The target is an AsnC family protein from Tritonibacter multivorans: MTCLFVQIRCRPGTAYEVADQIVLREIHSELYSTSGDYDLLMKLYVPEGADIGRFINDNLLNIEGIERTYTTQTYKAF

The starting binder is a nanobody, numbered sequentially along its chain: QVQLQESGGGLVQAGGSLRLSCAASGSISYILGMGWYRQAPGKQREFVAISIGRVLYDAGSVKGRFTISRDNAKNTVYLQMNSLEPEDTAVYYCNVFYLEEDYWGQGTQVTVSA

Structure prediction before any mutation:
């Protein structure tokens, strides 16, 4: 499994509902509300060799209220 | 520790079906990921399908022919393989992702004859 961090910007007033949809899907390892330009920070794992862009598109971006995501792929945990 | 028991492999004619099972046991709470990879002779191991939480995700190469399902009460993942072709011949490995670590089964041989 490969570890990703996804920052999620939501339409004003929708961050709570977006977080609930993520929790219902149980795809996250960790999920936090955050300050700054993004509303949520999610840690998740995807299969080795997966098309990350397709995975995010099919399983995250279909949630009502998401305006933008920013994905950071990790290489090694220390 | 997680122990994996795979079953359901074997020999089948082209167009046939098989159902693979993998049961996880041990001192286990919530398993985030359960799925399948395969390795054909002379090729690298490739992703087949996985359940991550409630999301099911499969490789495009098996779309429409293979169906993954999961029974959380039994900590068991299933792979229903339909319309099998000789190119599906491989060792199929159960993969479990638990507490941020990958666990692998010993593999089960699937052989599809023409």
């Amino acid at each position: 499994m490969t570890c990703l961090f996804v920052q999620i910007r939501c339409r004003p007033g929708t961050a709570y509902e977006v977080a609930d949809q993520i929790v219902l899907r149980e795809i996250h390892s960790e999920l936090y509300s955050t300050s700054g330009d993004y509303d949520l920070l999610m840690k998740l794992y995807v299969p080795e060799g997966a098309d990350i862009g397709r995975f995010i598109n099919d399983n995250l971006l279909n949630i009502e209220g998401i305006e933008r995501t920013y994905t950071t792929q990790t290489y090694k945990a220390f | 520790q997680v122990q994996l028991q795979e079953s359901g492999g074997g020999l089948v004619q082209a167009g046939g079906s098989l159902r693979l099972s993998c049961a996880a046991s041990g001192s286990i709470s919530y398993i985030l990921g359960m799925g399948w990879y395969r390795q054909a002779p002379g090729k690298q191991r490739e992703f087949v399908a996985i359940s991550i939480g409630r999301v099911l995700y499969d490789a495009g190469s098996v779309k429409g022919r293979f169906t993954i399902s999961r029974d959380n009460a039994k900590n068991t993942v299933y792979l229903q393989m339909n319309s099998l072709e000789p190119e599906d011949t491989a060792v199929y490995y159960c993969n479990v992702f638990y507490l941020e670590e990958d666990y692998w089964g010993q593999g089960t041989q699937v052989t599809v004859s023409a």

All structures and effects described here come from computational prediction, not measurement, and may not reflect real binding.

Assuming the Asp102→Phe variant were built, would it beat the starting binder at binding the target? Probably not; it is predicted to fall far short. Asp102, in CDR3, lies against the target's Met1 and hydrogen-bonds to its backbone. A phenyl ring cannot form that bond, which may be why the variant has no reliable modelled position on the target.

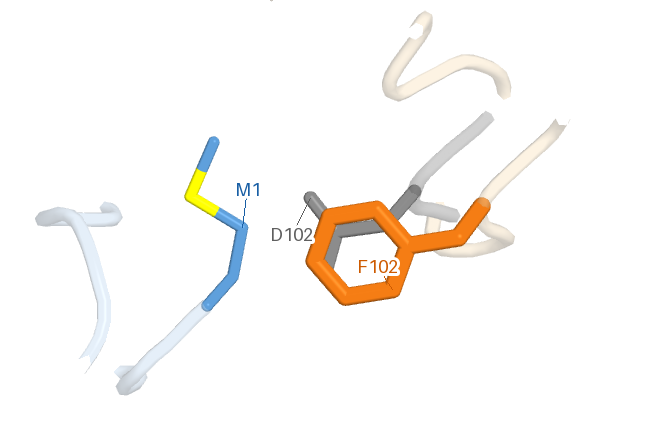
Asp102→Phe beside the target's Met1, with the old side chain in gray, the new one in orange and target residues in blue. Only one of the repeated predictions is pictured each time, with dashes for its possible hydrogen bonds; the discussion ignores those that don't recur across predictions.

Is the effect of Ile50→Trp on affinity positive, negative, or null? Negative, as predicted. At this CDR2 position, both side chains rest against the target's Met1 and Pro47. With tryptophan, the binder's Tyr57 also reaches Pro47, but its Ile52 loses the target's Met1 and Phe55. The bulky ring seems to disturb a neighbouring hydrophobic fit.

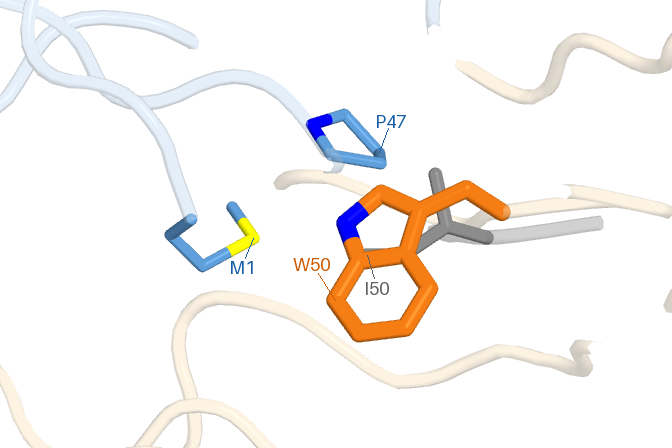
Ile50→Trp with the target's Met1 and Pro47.

Does the variant with Phe97→Met and Glu100→Trp hold on to the target more tightly? Seemingly not; its predicted grip loosens sharply. In CDR3, Phe97 touches the target's Met1 and Tyr45, while Glu100 forms a salt bridge with Lys43 and a hydrogen bond with Tyr45. The variant cannot be placed with confidence. Losing the ring, the charge or both could be responsible.

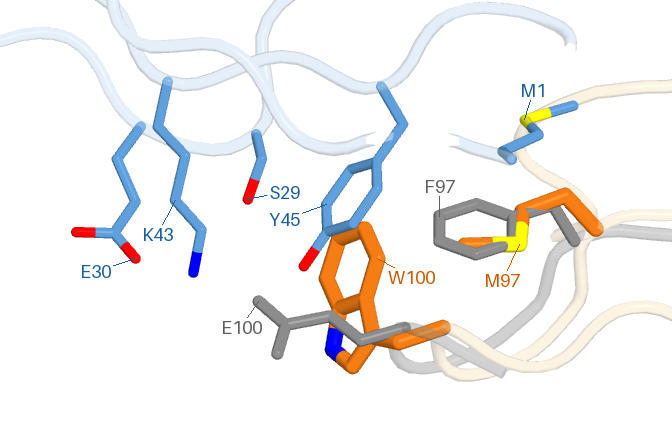
Phe97→Met and Glu100→Trp with the target's Met1, Lys43 and Tyr45.

Does Asp102→Trp enhance binding to the target? No, it is expected to reduce binding greatly. Aspartate's hydrogen bond to the backbone of the target's Met1 is again given up for an aromatic ring, and again no trustworthy complex emerges. This spot appears to suit a small hydrogen-bond acceptor better than a broad hydrophobic surface.

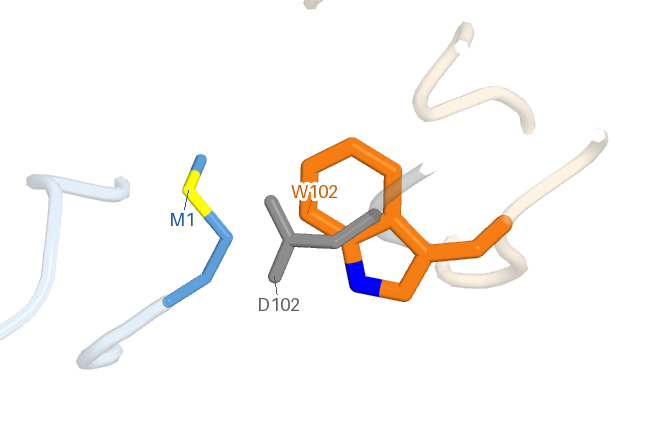
Asp102→Trp beside the target's Met1.

Could you tell me whether Leu56→Asp with Glu101→Arg makes this a weaker binder? Not weaker; stronger, in fact, by prediction. Neither original residue has a lasting contact with the target. Afterwards, Asp56 in CDR2 only grazes the target's Asn59, and Arg101 in CDR3 still makes no stable contact, so the contacts do not explain the gain. Both replacements carry forward into the parent, the best design so far, on which each round builds.

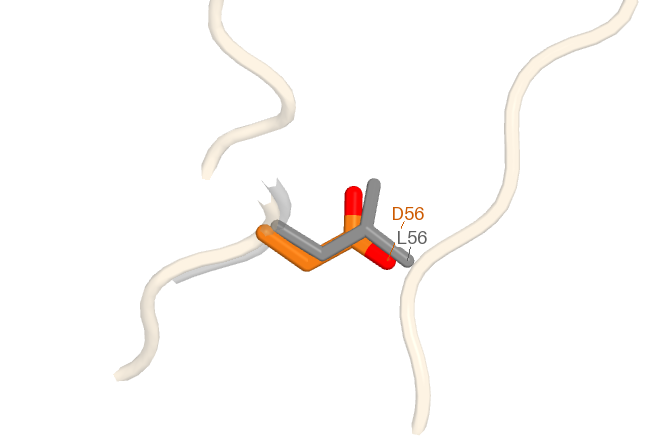
Leu56→Asp, with no target residue near enough to be drawn.

If a variant with Arg54→Asn and Val55→Phe were made, would it outdo the parent? Probably not; its computed binding is much weaker. The binder's Arg54, in CDR2, forms a salt bridge with the target's Glu26. Asparagine keeps the backbone-to-backbone bond with Arg25 and adds a hydrogen bond to Leu24's backbone, but loses the charge pairing. Next door, phenylalanine keeps valine's contacts with the target's Arg25 and Ile27 but not Asn59. The binder's Ile52 also loses Met1, and its Tyr57 loses a bond to Asp51's backbone. Either replacement could be at fault.

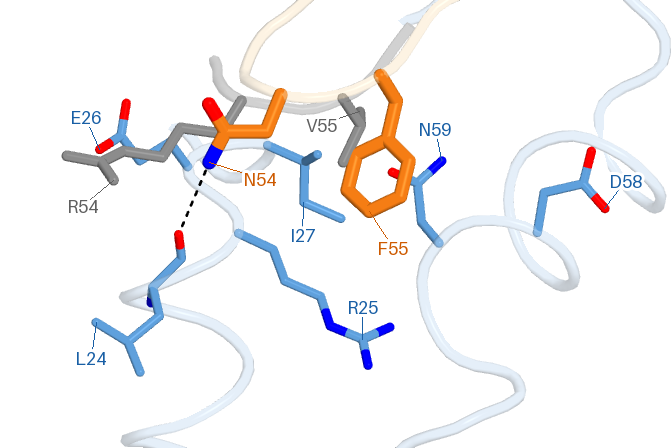
Arg54→Asn and Val55→Phe with the target's Leu24, Arg25, Glu26, Ile27 and Asn59.

Is the combined effect of Tyr30→Phe and Asp102→Gly positive, negative, or null? Strongly negative for predicted affinity. Tyr30, in CDR1, hydrogen-bonds to the target's Glu26; without the hydroxyl, the ring merely brushes it. Glycine gives up Asp102's hold on the target's Met1. The binder's Tyr57 gains Ala50, while its Ile52 loses Met1. Two polar anchors vanish together, so their shares of the loss are unknown.

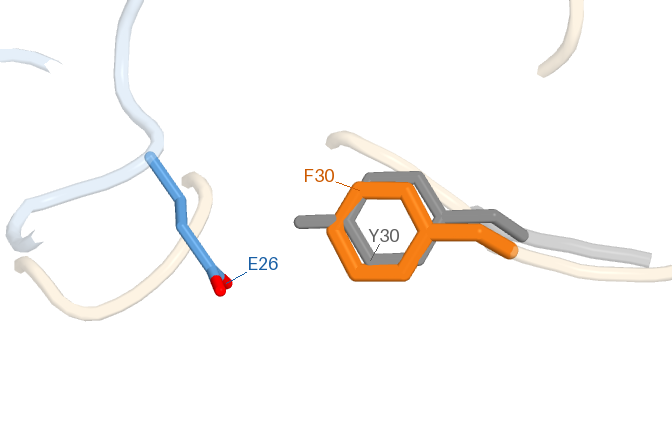
Tyr30→Phe beside the target's Glu26.

Does the variant with Ile52→Trp and Tyr57→Lys grip the target more tightly? Seemingly not; the modelled grip is far looser. In the parent's CDR2, Ile52 nestles among the target's Met1, Pro47 and Phe55. Tyr57 lies along the target's Arg54 and Phe55, hydrogen-bonding to that arginine and to Asp51's backbone. The variant has no dependable binding arrangement. Tryptophan may be too large, and lysine would bring a positive charge near the target's arginine.

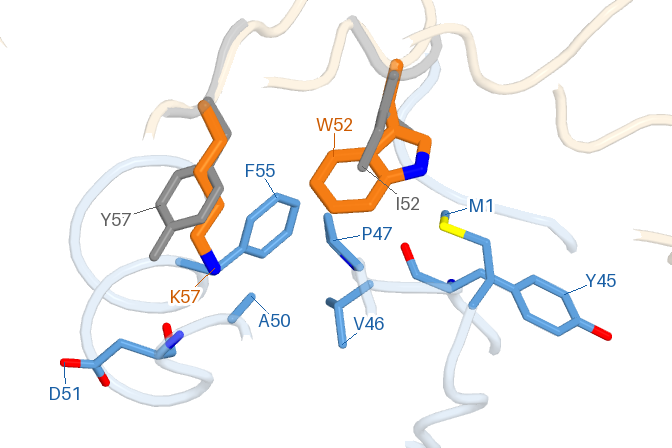
Ile52→Trp and Tyr57→Lys laid onto the parent's pose, with the target's Met1, Pro47, Asp51 and Phe55.

Do Tyr57→Thr and Ala59→Phe enhance binding? No, they are predicted to reduce it. Threonine still touches the target's Phe55 but loses tyrosine's hydrogen bonds and its contact with the target's Arg54. At CDR2 position 59, alanine only skims that arginine, whereas the new ring meets Phe55. The backbone of the binder's Asp58 also loses its bond to the arginine. The added aromatic contact apparently cannot repay these losses.

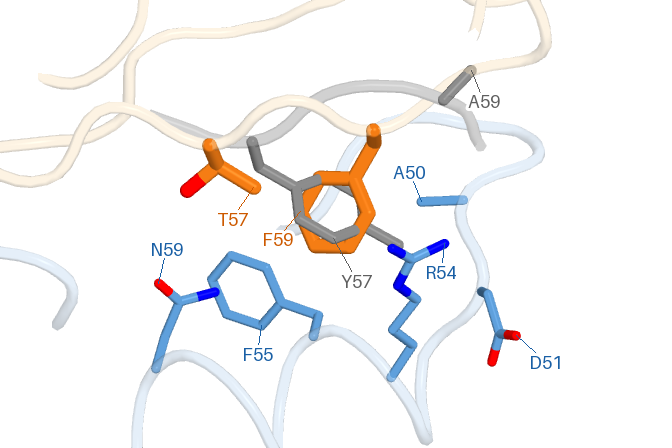
Tyr57→Thr and Ala59→Phe with the target's Asp51, Arg54 and Phe55.

I wonder whether Ile52→His with Phe97→Asp makes this a weaker binder? Yes, much weaker, the prediction says. Between them, Ile52 and Phe97 cover the target's Met1, Tyr45, Pro47 and Phe55, and without them the binder's placement becomes uncertain. Polar or charged groups are probably costly to bury against this largely hydrophobic surface, though the two replacements cannot be judged separately.

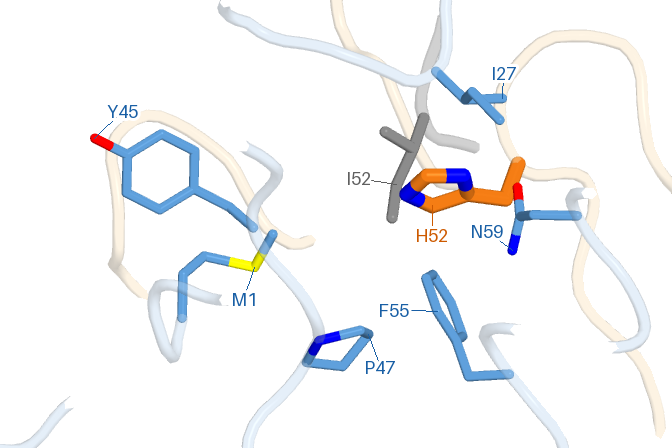
Ile52→His with the target's Met1, Pro47 and Phe55.

Assuming a variant with Val55→Phe and Arg101→Thr were built, would it bind better than the parent? Probably not; it is expected to trail far behind. Position 101 makes no lasting contact either way. Phenylalanine at the binder's position 55 again keeps the target's Arg25 and Ile27 but loses Asn59, and the binder's Ile52 again loses Met1. The repetition suggests that the ring fits poorly, although it is never tested alone.

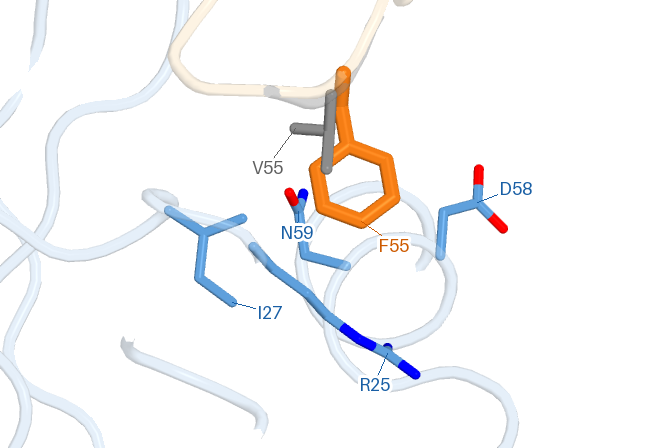
Val55→Phe with the target's Arg25, Ile27 and Asn59.

Is the effect of Gly53→Leu on affinity positive, negative, or null? Negative, and by a wide computed margin. Gly53, in CDR2, lightly touches the target's Arg25 and Glu26. Leucine presses against Glu26 and His28, and new contacts appear elsewhere with Tyr45, Val46 and Pro47. However, the binder's Tyr30 loses its bond to Glu26, its Arg54 loses the backbone bond to Arg25, and its Ile52 leaves Phe55. A side chain here seems to push the binder out of register.

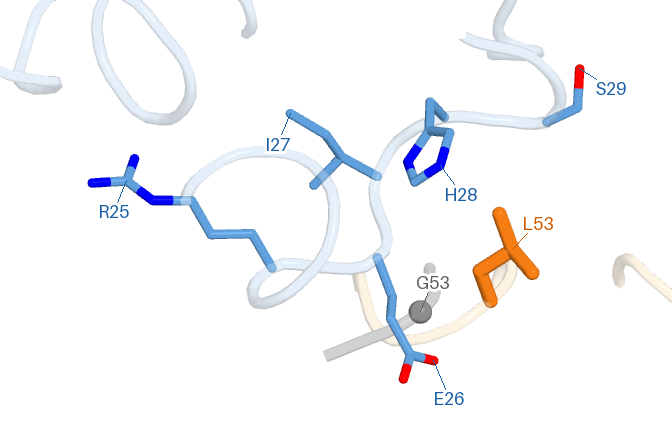
Gly53→Leu with the target's Arg25, Glu26 and His28.

Does the Tyr57→Phe variant hold on to the target more tightly? Seemingly yes, in the prediction. Removing the hydroxyl costs the hydrogen bonds to the target's Arg54 and to Asp51's backbone, but the ring stays against the target's Arg54 and Phe55, and the binder's framework residue Phe47 gains Ala50. The ring is probably what matters, and the hydroxyl's bonds may not have repaid the cost of shedding water. Phe57 joins the parent.

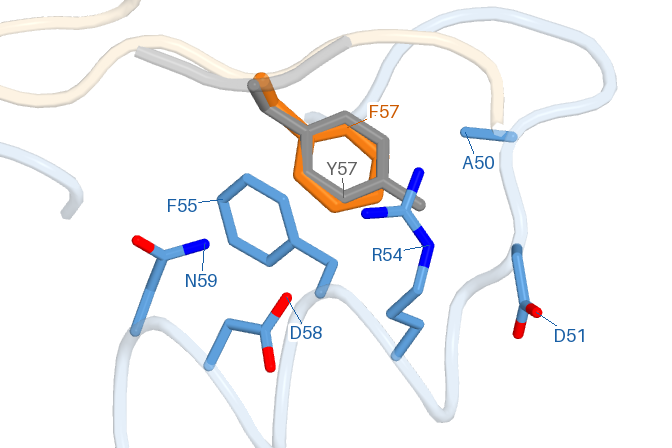
Tyr57→Phe with the target's Ala50, Asp51, Arg54 and Phe55.

Does Leu32→Lys enhance binding to the target? Yes, it is predicted to enhance binding. Leucine, in CDR1, only just reaches the target's Glu26 and His28, whereas lysine hydrogen-bonds to the backbone of both. Its long chain ends in a charged amine well suited to backbone carbonyls, which plausibly explains the gain. Lys32 is carried forward.

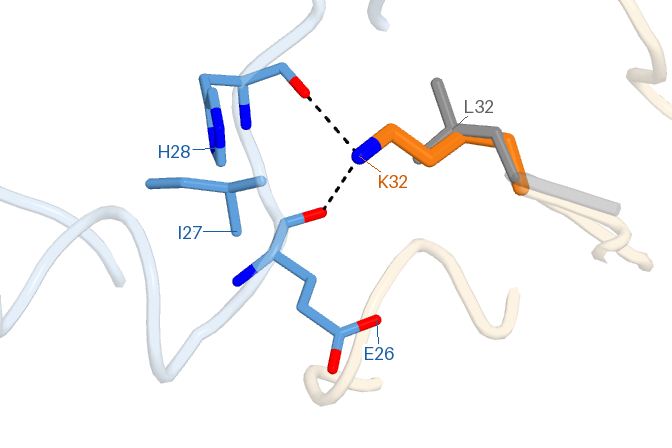
Leu32→Lys with the target's Glu26, Ile27 and His28.

Might you tell me if Glu100→Asp with Asp102→Gly makes this a weaker binder? Yes, a weaker one, as modelled. Glu100 hydrogen-bonds to the target's Ser29 and Tyr45 and pairs with Lys43, despite the like charge of nearby Glu30. Aspartate, one carbon shorter, keeps only a nonbonded contact with Tyr45, suggesting that reach matters as well as charge. Gly102 also lets go of the target's Met1, so both replacements may contribute.

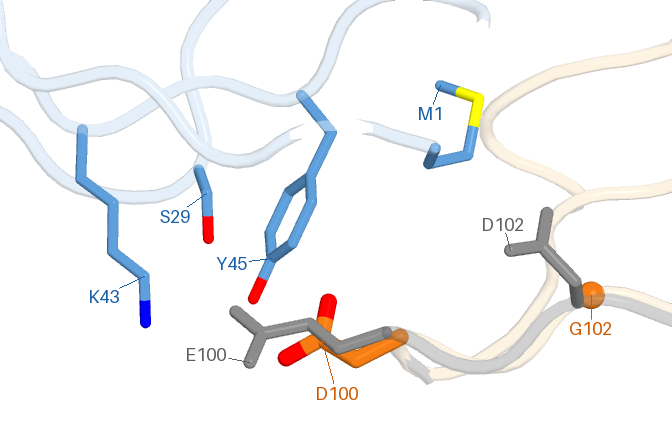
Glu100→Asp and Asp102→Gly with the target's Met1, Ser29, Lys43 and Tyr45.

Would the Gly53→Asp variant, if built, beat the parent at binding? Probably not; it falls well short in the prediction. Glycine's light touch on the target's Arg25 and Glu26 becomes an equally light one on Glu26 and His28. Contacts with Met1 and Val46 appear elsewhere, but the binder's Tyr30 and Lys32 lose their hydrogen bonds to the target. Since leucine also does badly here, lack of room is a likelier common cause than charge.

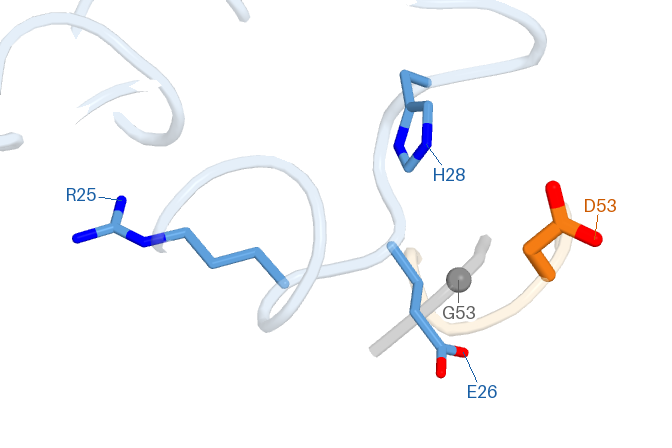
Gly53→Asp with the target's Arg25, Glu26 and His28.

Is the effect of Arg54→Leu with Phe57→Leu positive, negative, or null? Negative for expected affinity. Leu54 keeps the backbone bond to the target's Arg25 and still touches Glu26, but cannot form the salt bridge. Leu57 retains the target's Phe55 while trading its Arg54 for Pro47. Elsewhere, the binder's Ile52 leaves Phe55, its Tyr37 bonds to Glu48's side chain instead of the backbone, and its Asp102 comes near that same negative charge. The lost salt bridge and the lost ring are both plausible causes.

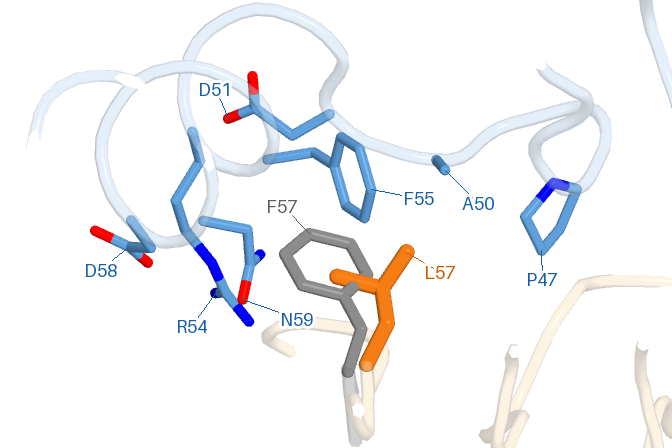
Phe57→Leu with the target's Pro47, Arg54 and Phe55.

Does the Gly33→Ala variant hold the target more tightly? Seemingly not; its predicted grip stays similar. Glycine at this CDR1 position has no stable contact, and alanine's methyl group only grazes the target's Met1, apparently too little to matter. The parent keeps Gly33.

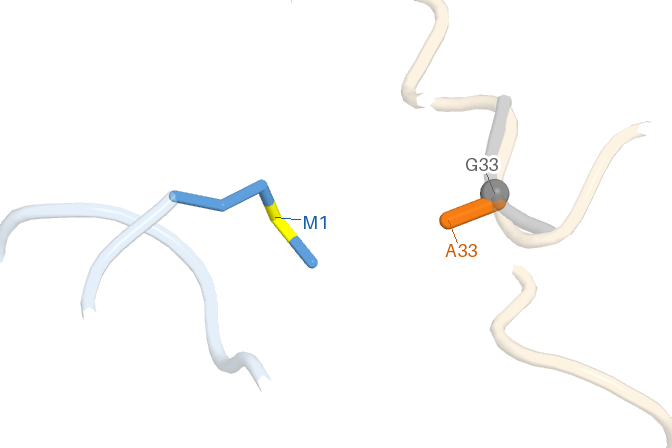
Gly33→Ala beside the target's Met1.

The best design overall combines Leu32→Lys, Leu56→Asp, Tyr57→Phe and Glu101→Arg. Its interface is modelled with confidence, and it is predicted to bind far better than the starting nanobody.

Its sequence is: QVQLQESGGGLVQAGGSLRLSCAASGSISYIKGMGWYRQAPGKQREFVAISIGRVDFDAGSVKGRFTISRDNAKNTVYLQMNSLEPEDTAVYYCNVFYLERDYWGQGTQVTVSA

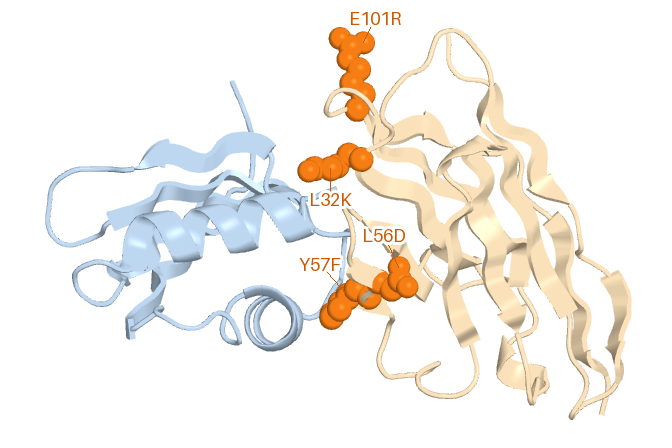
The final complex, with the target in pale blue, the binder in pale orange and the side chains that differ from the start as orange spheres.

What does this target want from a binder? The predictions favor a close-fitting hydrophobic core over the target's Met1, Tyr45, Pro47 and Phe55, supplied by the binder's Phe47, Ile50, Ile52, Phe57 and Phe97, with phenylalanine preferred to tyrosine at 57. Along the target's loop around Glu26, they favor hydrogen-bond donors at binder positions 30 and 32, arginine at 54, a compact valine at 55 and glycine at 53. In CDR3, they favor a long acidic side chain at 100 to reach the target's Lys43, and aspartate at 102 for the backbone of Met1. Asp56 and Arg101 are favored as a pair, for reasons that remain unclear.

The predictions argue most directly against tryptophan at binder position 50, aromatic rings at 102 and added side chains at 53. Rounds with paired replacements also caution against bulk at 52 and 55, polar groups in the hydrophobic core, and giving up the salt bridges at 54 and 100.